# Mutational analysis of a minibinder against a Chromatiaceae ATP-binding protein

The target was an ATP-binding protein from Chromatiaceae, of which the sequence used may represent a single domain. The site was a largely helical surface, with exposed hydrophobic side chains bordered by polar residues and a loop. All structures and effects on binding were computed, not measured.

Target sequence: MTTSATTLTLESDLRKLADLQCSVDALCRDAGCDDSGTFQLTLVVIEAVTNCIKHGYRGEPGHLITIDWNRTDDCIEIEIRDRGIPLPADVLSRTTMPPPEAEGGRGWPMILAWTDSARIARIGDENVLNLTRRCQ

Starting 93-residue minibinder: NKIHEKYMKKFEKVLKKSKKNFKKAEDEEEKNLAVLDLRDGVGEILFALDQILKKLNDSGDDSEDTKEDKKIIKKMAKLITKLYNEVVDELLQ

Predicted complex (target, then binder):
Amino acid sequence: MTTSATTLTLESDLRKLADLQCSVDALCRDAGCDDSGTFQLTLVVIEAVTNCIKHGYRGEPGHLITIDWNRTDDCIEIEIRDRGIPLPADVLSRTTMPPPEAEGGRGWPMILAWTDSARIARIGDENVLNLTRRCQ
Amino acid sequence: NKIHEKYMKKFEKVLKKSKKNFKKAEDEEEKNLAVLDLRDGVGEILFALDQILKKLNDSGDDSEDTKEDKKIIKKMAKLITKLYNEVVDELLQ
């Protein structure tokens, strides 16, 4: 049984997403994900954090987003937390890509398609998004 | 095959736009944003291909045309992912 845990913290700034992308790519490869799984799961995390910045924090910089990455063998659990405005209750039902002209919302269909489970909660003043994926 | 032509054209457009934006970028931040936009564009293509494959699998249609379409979609998704990785490696050299 191989286990690891990593916490990433970033500011609510779209300029930080490239560094995040590199970190998550590396974590996926360390977990043994193939190219497809690495692409998909990294994109899922990027889209989830983009939602934190654009929706939760309304594009305001200087707020914190925390990502807990927990691995057990080939199973990955990701917890993404922010202190922004609450997530709409229906985000887990958004399985269809919105029109090209829509502002945001394009990430949820991909997040849902490319994870094995997704759950949201509001715990105190935190939004908590919990995602799991078995890497191949 | 119409599915193959449609999505390879979309992929080529995404690549062309991203390479153009990367070359026009004035600092490392703009270069990184161009690479992120590439991932977003490729992600939308791969998601669309996954949705088509799911519909074909759910249809129960075992015709040879449907079997061929599924094969083409799977090969195309693997090729697009491989080419994406090669482009990112080239751009970030």

Binder helix 2 formed most of the starting interface. Its R39 lay against target Q21, F39, T42 and L43, hydrogen bonding to Q21 and forming a salt bridge with target D25. Two turns along, binder F47 rested on a hydrophobic patch of target M97, P109, M110, A113 and W114. Binder helix 3 contributed T81 and Y84. Each design was built from and compared with the best one up to that point, termed the working design.

## The hydrophobic patch and central helix

With E29D, F47G and D50K, predicted binding weakened sharply. Binder E29 had paired with target R15, F47 had covered the patch, and D50 had hydrogen bonded to target W114. The mutant could not be placed reliably on the target, so its contacts were unknown. Glycine removes the ring and tends to destabilize helices, but its share of the loss was not isolated.

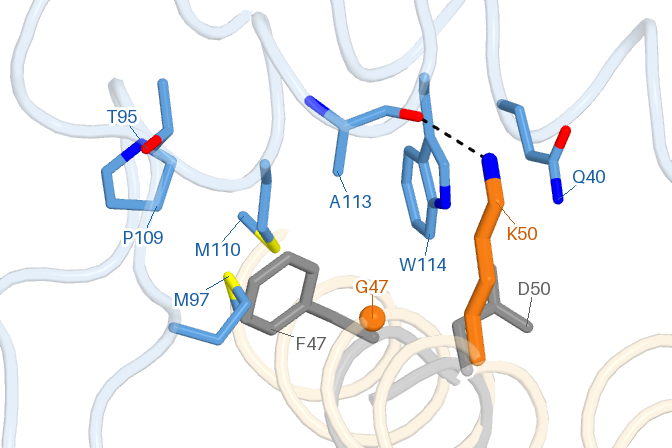
F47G and D50K near target M97, M110 and W114, with old side chains in gray, new ones in orange and target residues in blue. The close-ups each come from a single predicted structure, whose polar contacts are dashed; the text goes by what most predictions agree on, which may be fewer bonds.

The F47L variant, modelled in complex with the target, was seemingly a much weaker binder. Leucine retained target P109, M110 and W114 but lost M97 and A113, while binder E44 gained contact with target M110. Hydrophobicity alone apparently could not replace the ring's broad surface.

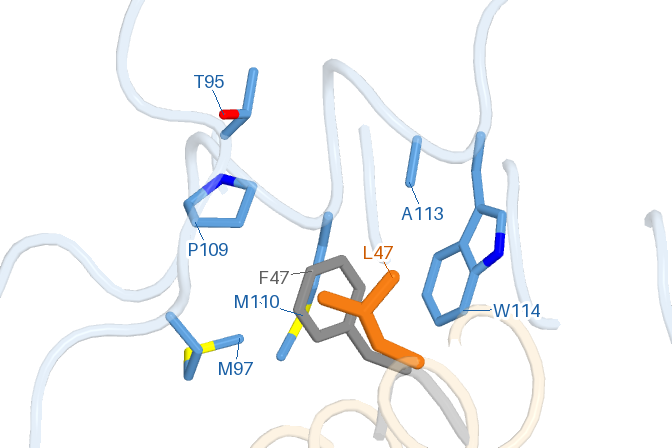
F47L with target M97, P109, M110, A113 and W114.

E44I, L46Y and F47L together appeared highly detrimental to predicted binding. Binder I44 touched target M97 and R106 but could not keep the salt bridge to the latter. Binder Y46 stayed on target F39 and W114, adding contact with Q40 and a hydrogen bond to S36. These additions did not rescue a design in which L47 again covered less of the patch.

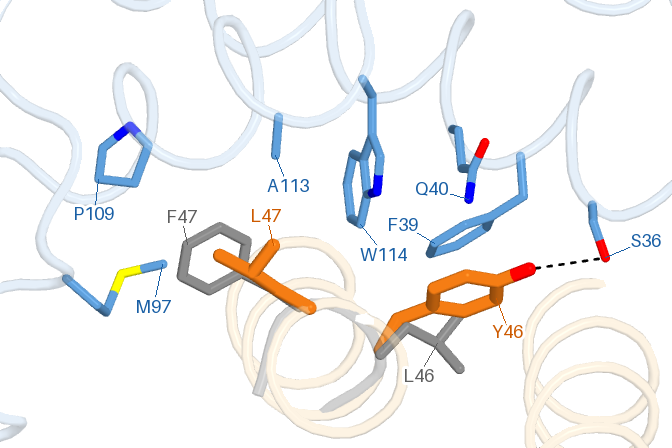
F47L and L46Y with target S36, F39, Q40 and W114.

With R39L, V42I and Y84F, modelled binding weakened. Binder L39 lost the arginine's polar bonds and only grazed target L17 and T50, while binder positions 42 and 84 both left target F39. The binder shifted, possibly because it had lost a central anchor, although any of the mutations could have contributed.

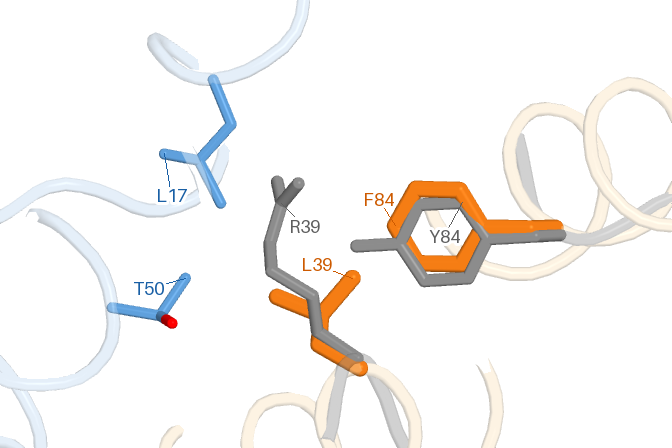
R39L and Y84F with target L17 and T50, the previous binder superposed on the new pose.

## The proline loop and interface margins

The Q51L variant was predicted to be a stronger binder and became the working design. On binder helix 2, Q51 had made no persistent contact, whereas leucine packed against target P98 and P100. Binder I52 also reached target P100, and F47 exchanged target M97 for P98 and R106. Proline rings offer nonpolar surface, so leucine probably extended the hydrophobic interface onto the loop. In this model, binder D40 paired with target R106, and E44 hydrogen bonded to the backbone of target G104.

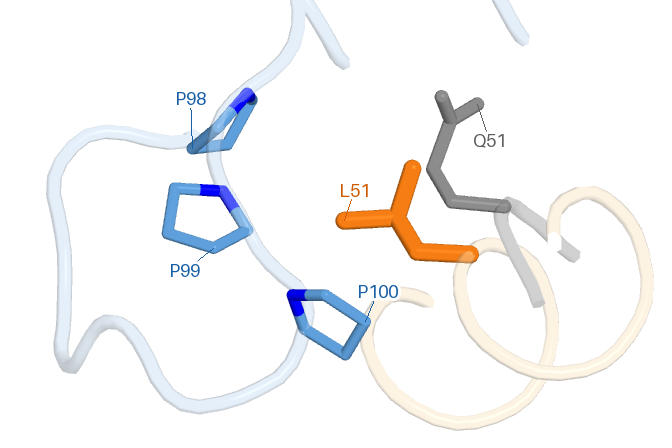
Q51L beside target P98, P99 and P100.

V35F appeared detrimental to computed binding. Valine, early in binder helix 2, had only brushed target Q21, and phenylalanine packed against both A18 and Q21. However, the pose moved, and binder L36 and R39 lost target Q21, including the arginine's hydrogen bond. The added bulk seemed to displace existing interactions.

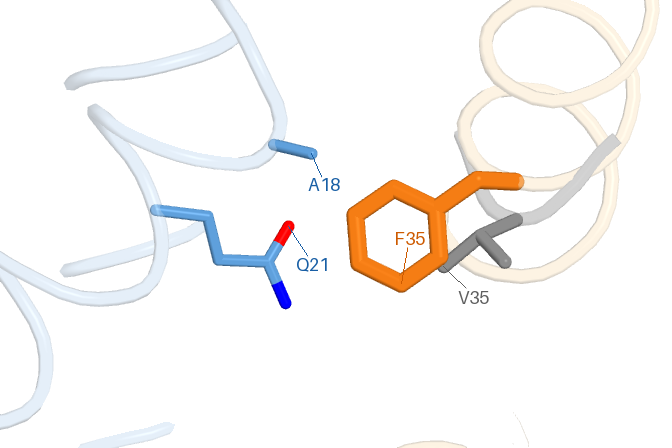
V35F with target A18 and Q21, the previous binder superposed on the new pose.

With E44Y, F47M and D50I, predicted binding fell steeply. Binder Y44 reached target M97, P100 and R106 and bonded to the P98 backbone. Binder M47 touched target M97, A113 and W114 but gave up P98, R106, P109 and M110, and I50 met target W114 without a hydrogen bond. Binder L51 and I52 lost the prolines, suggesting that the new loop contacts came at the expense of the old.

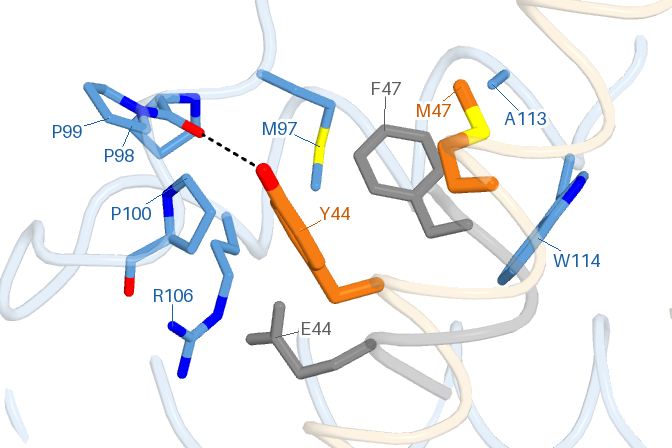
F47M and E44Y with target M97, P98, P100, R106 and W114.

The D40E, E44R and L46Y variant was modelled as a far weaker binder. Binder E40 lost the salt bridge to target R106, and R44 bonded to the backbone of target E103 instead of G104. Binder Y46 again reached target S36 and Q40. A positive charge near target R106 may have been unfavorable, but was not tested alone.

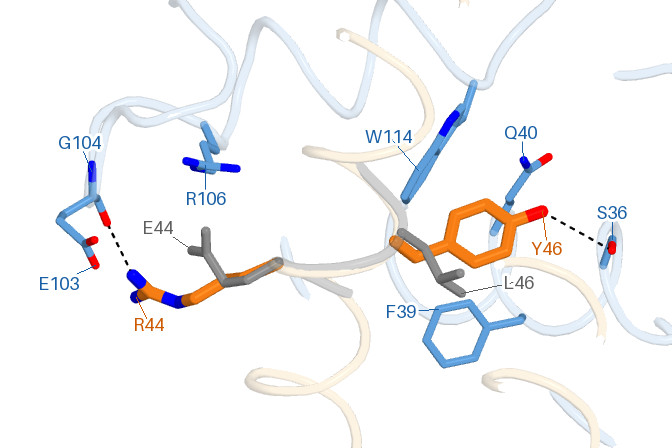
L46Y and E44R with target S36, Q40, E103, G104 and R106.

## The helix 2 contact face

R39Y, V42A and L46S together appeared harmful to predicted binding. Binder Y39 kept the arginine's packing partners but not its salt bridge, and A42 still touched target F39. Binder S46 retained target W114 but lost F39. The smaller side chains probably covered this aromatic surface less well.

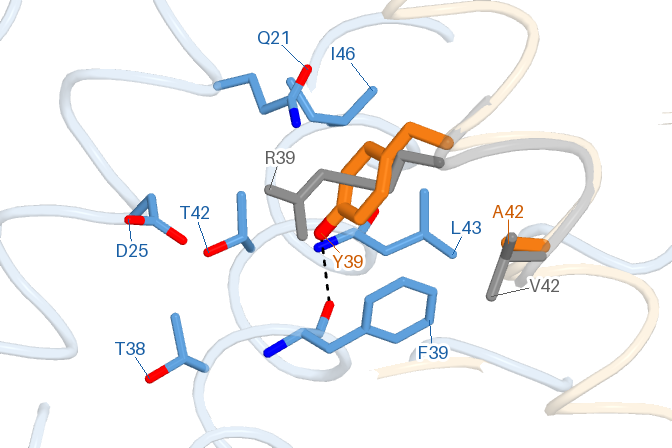
R39Y and V42A with target Q21, D25, F39, T42 and L43.

With E29F, E44S and L51F, computed binding weakened greatly. Binder F29 lay against target R15 without a salt bridge, and S44 lost the bond to target G104. Binder F51 met target M97 instead of the prolines, and I52 lost target P100. The loop may suit leucine better than a ring, although the lost polar bonds offered another explanation.

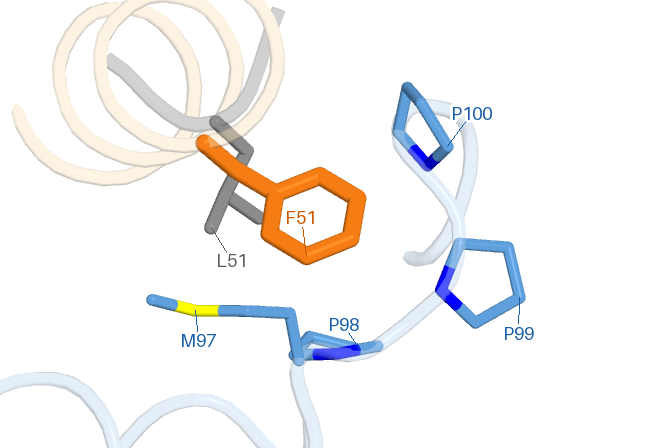
L51F with target M97, P98, P99 and P100.

The R39H, D50E and I52L variant, as modelled, was seemingly little different as a binder and was not adopted. Binder H39 preserved the packing and the hydrogen bond to target Q21, and bonded to the backbone of target F39. Binder E50 only skimmed target W114, while L52 stayed on target P100. In this combination, the salt bridge to target D25 and the hydrogen bond to W114 seemed dispensable.

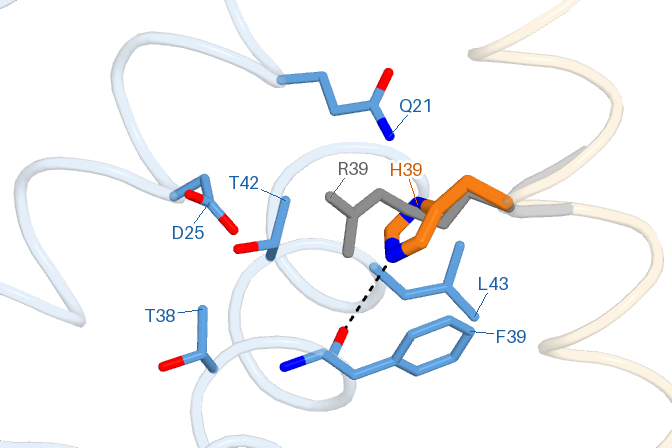
R39H with target Q21, D25, F39, T42 and L43.

K10N, R39K and F47Y appeared unfavorable for predicted binding. Position 10, on binder helix 1, made no lasting target contact before or after. Binder K39 kept the packing but lost the polar bonds to target Q21 and D25. Binder Y47 covered the patch, yet L51 and I52 left the prolines. Either loss could have mattered.

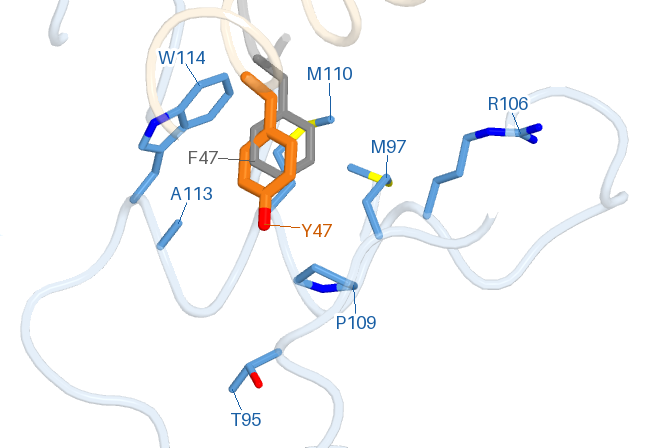
F47Y with target M97, P109, M110, A113 and W114.

With F47I, predicted binding dropped markedly. Isoleucine retained target R106 and W114 but lost P98, P109 and M110. As with leucine, a shorter, branched side chain seemed unable to span the patch.

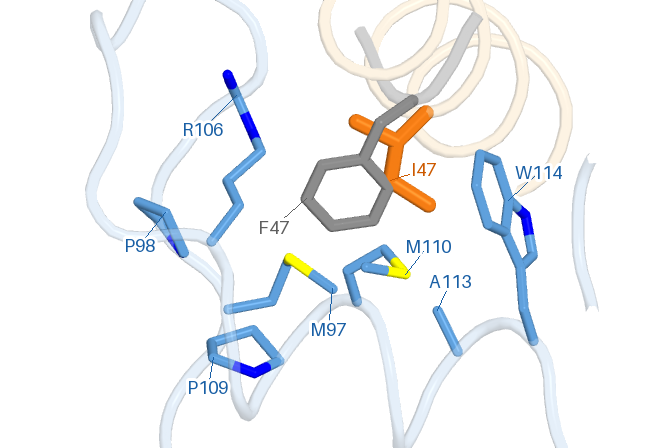
F47I with target P98, R106, P109, M110 and W114.

## Helix 3 and the target's helical face

The T81R variant was predicted to be a much weaker binder. Threonine on binder helix 3 had packed against target D35. Arginine touched target S36 instead and formed no salt bridge, despite the nearby acid. It may have been too long for this position, but the contacts did not explain the size of the loss.

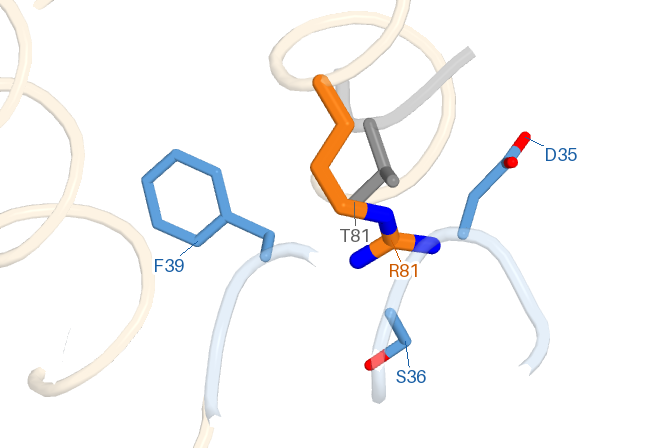
T81R with target D35, S36 and F39.

R39Y alone appeared inconsequential for modelled binding and was not retained. Tyrosine kept the packing on target Q21, F39, T42 and L43 and bonded to the backbone of F39 and L43, while binder Y84 gained a hydrogen bond to target Q21. These bonds may have offset those lost with arginine. The result pointed to V42A, L46S or both as the liability in the earlier tyrosine design.

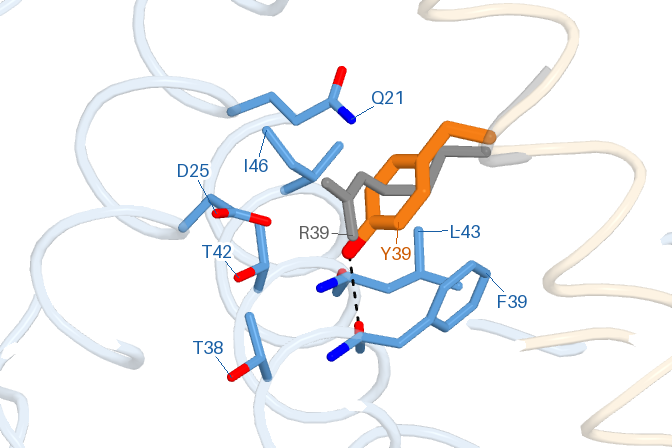
R39Y with target Q21, D25, F39, T42 and L43.

With R39S, expected binding weakened severely. Serine held none of the arginine's contacts, and the binder adopted a different pose. Set beside tyrosine and histidine, this suggested that binder position 39 depended more on reach and hydrogen bonding than on positive charge.

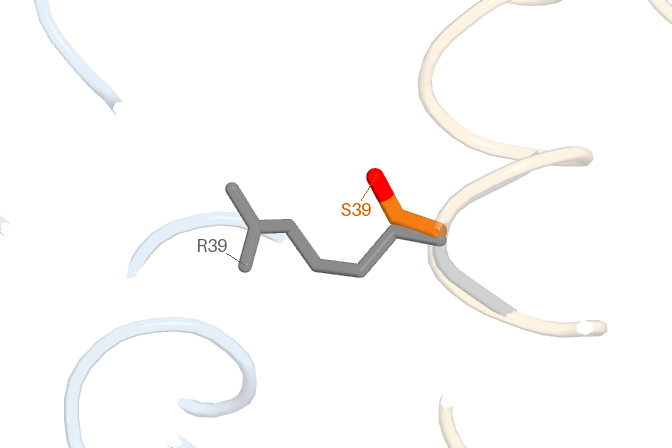
R39S, with the previous binder superposed on the new pose and no target residue near enough to draw.

The E29D, D40F and E44D variant, modelled with the target, was seemingly a stronger binder and became the working design. Binder F40 traded the salt bridge with target R106 for packing on target L43 and I46. Binder D44 lay against target R106 instead of bonding to G104, and D29 kept only a glancing contact with target R15. Burial of nonpolar surface plausibly outweighed the lost salt bridges, but none of these mutations was tested alone.

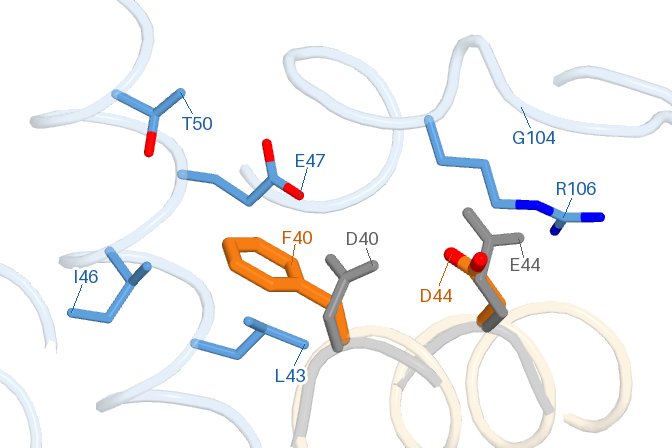
D40F and E44D with target L43, I46, G104 and R106.

## The complete interface

The best design overall carried E29D, D40F, E44D and Q51L, and was predicted to bind more strongly than the starting minibinder.

Final sequence: NKIHEKYMKKFEKVLKKSKKNFKKAEDEDEKNLAVLDLRFGVGDILFALDLILKKLNDSGDDSEDTKEDKKIIKKMAKLITKLYNEVVDELLQ

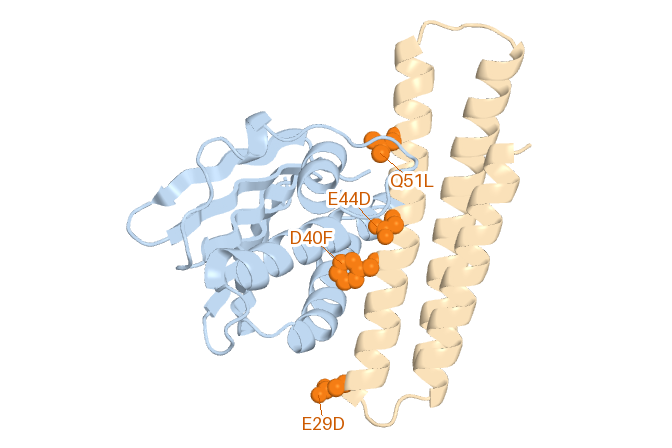
The final complex, with the target in pale blue, the binder in pale orange and the side chains that differ from the start as orange spheres.

The predictions favored a largely hydrophobic face on binder helix 2, anchored at positions 47 and 39. Position 47 was best served by phenylalanine, spread across target P109, M110 and W114. Position 39 called for a large side chain that both packed and hydrogen bonded around target Q21 and F39: arginine, tyrosine or, in one combination, histidine. Leucine at binder position 51 extended the interface to the proline loop, and F40 against target L43 and I46 was favored in the company of D29 and D44. Binder V42 and L46 on target F39, and T81 on target D35, were best left in place.

The predictions disfavored leucine or isoleucine at binder position 47, serine at 39, phenylalanine at 35 and arginine at 81. Added contacts were a poor guide by themselves, and tended not to help when the central anchor, the hydrophobic patch or the packing on the prolines was disturbed.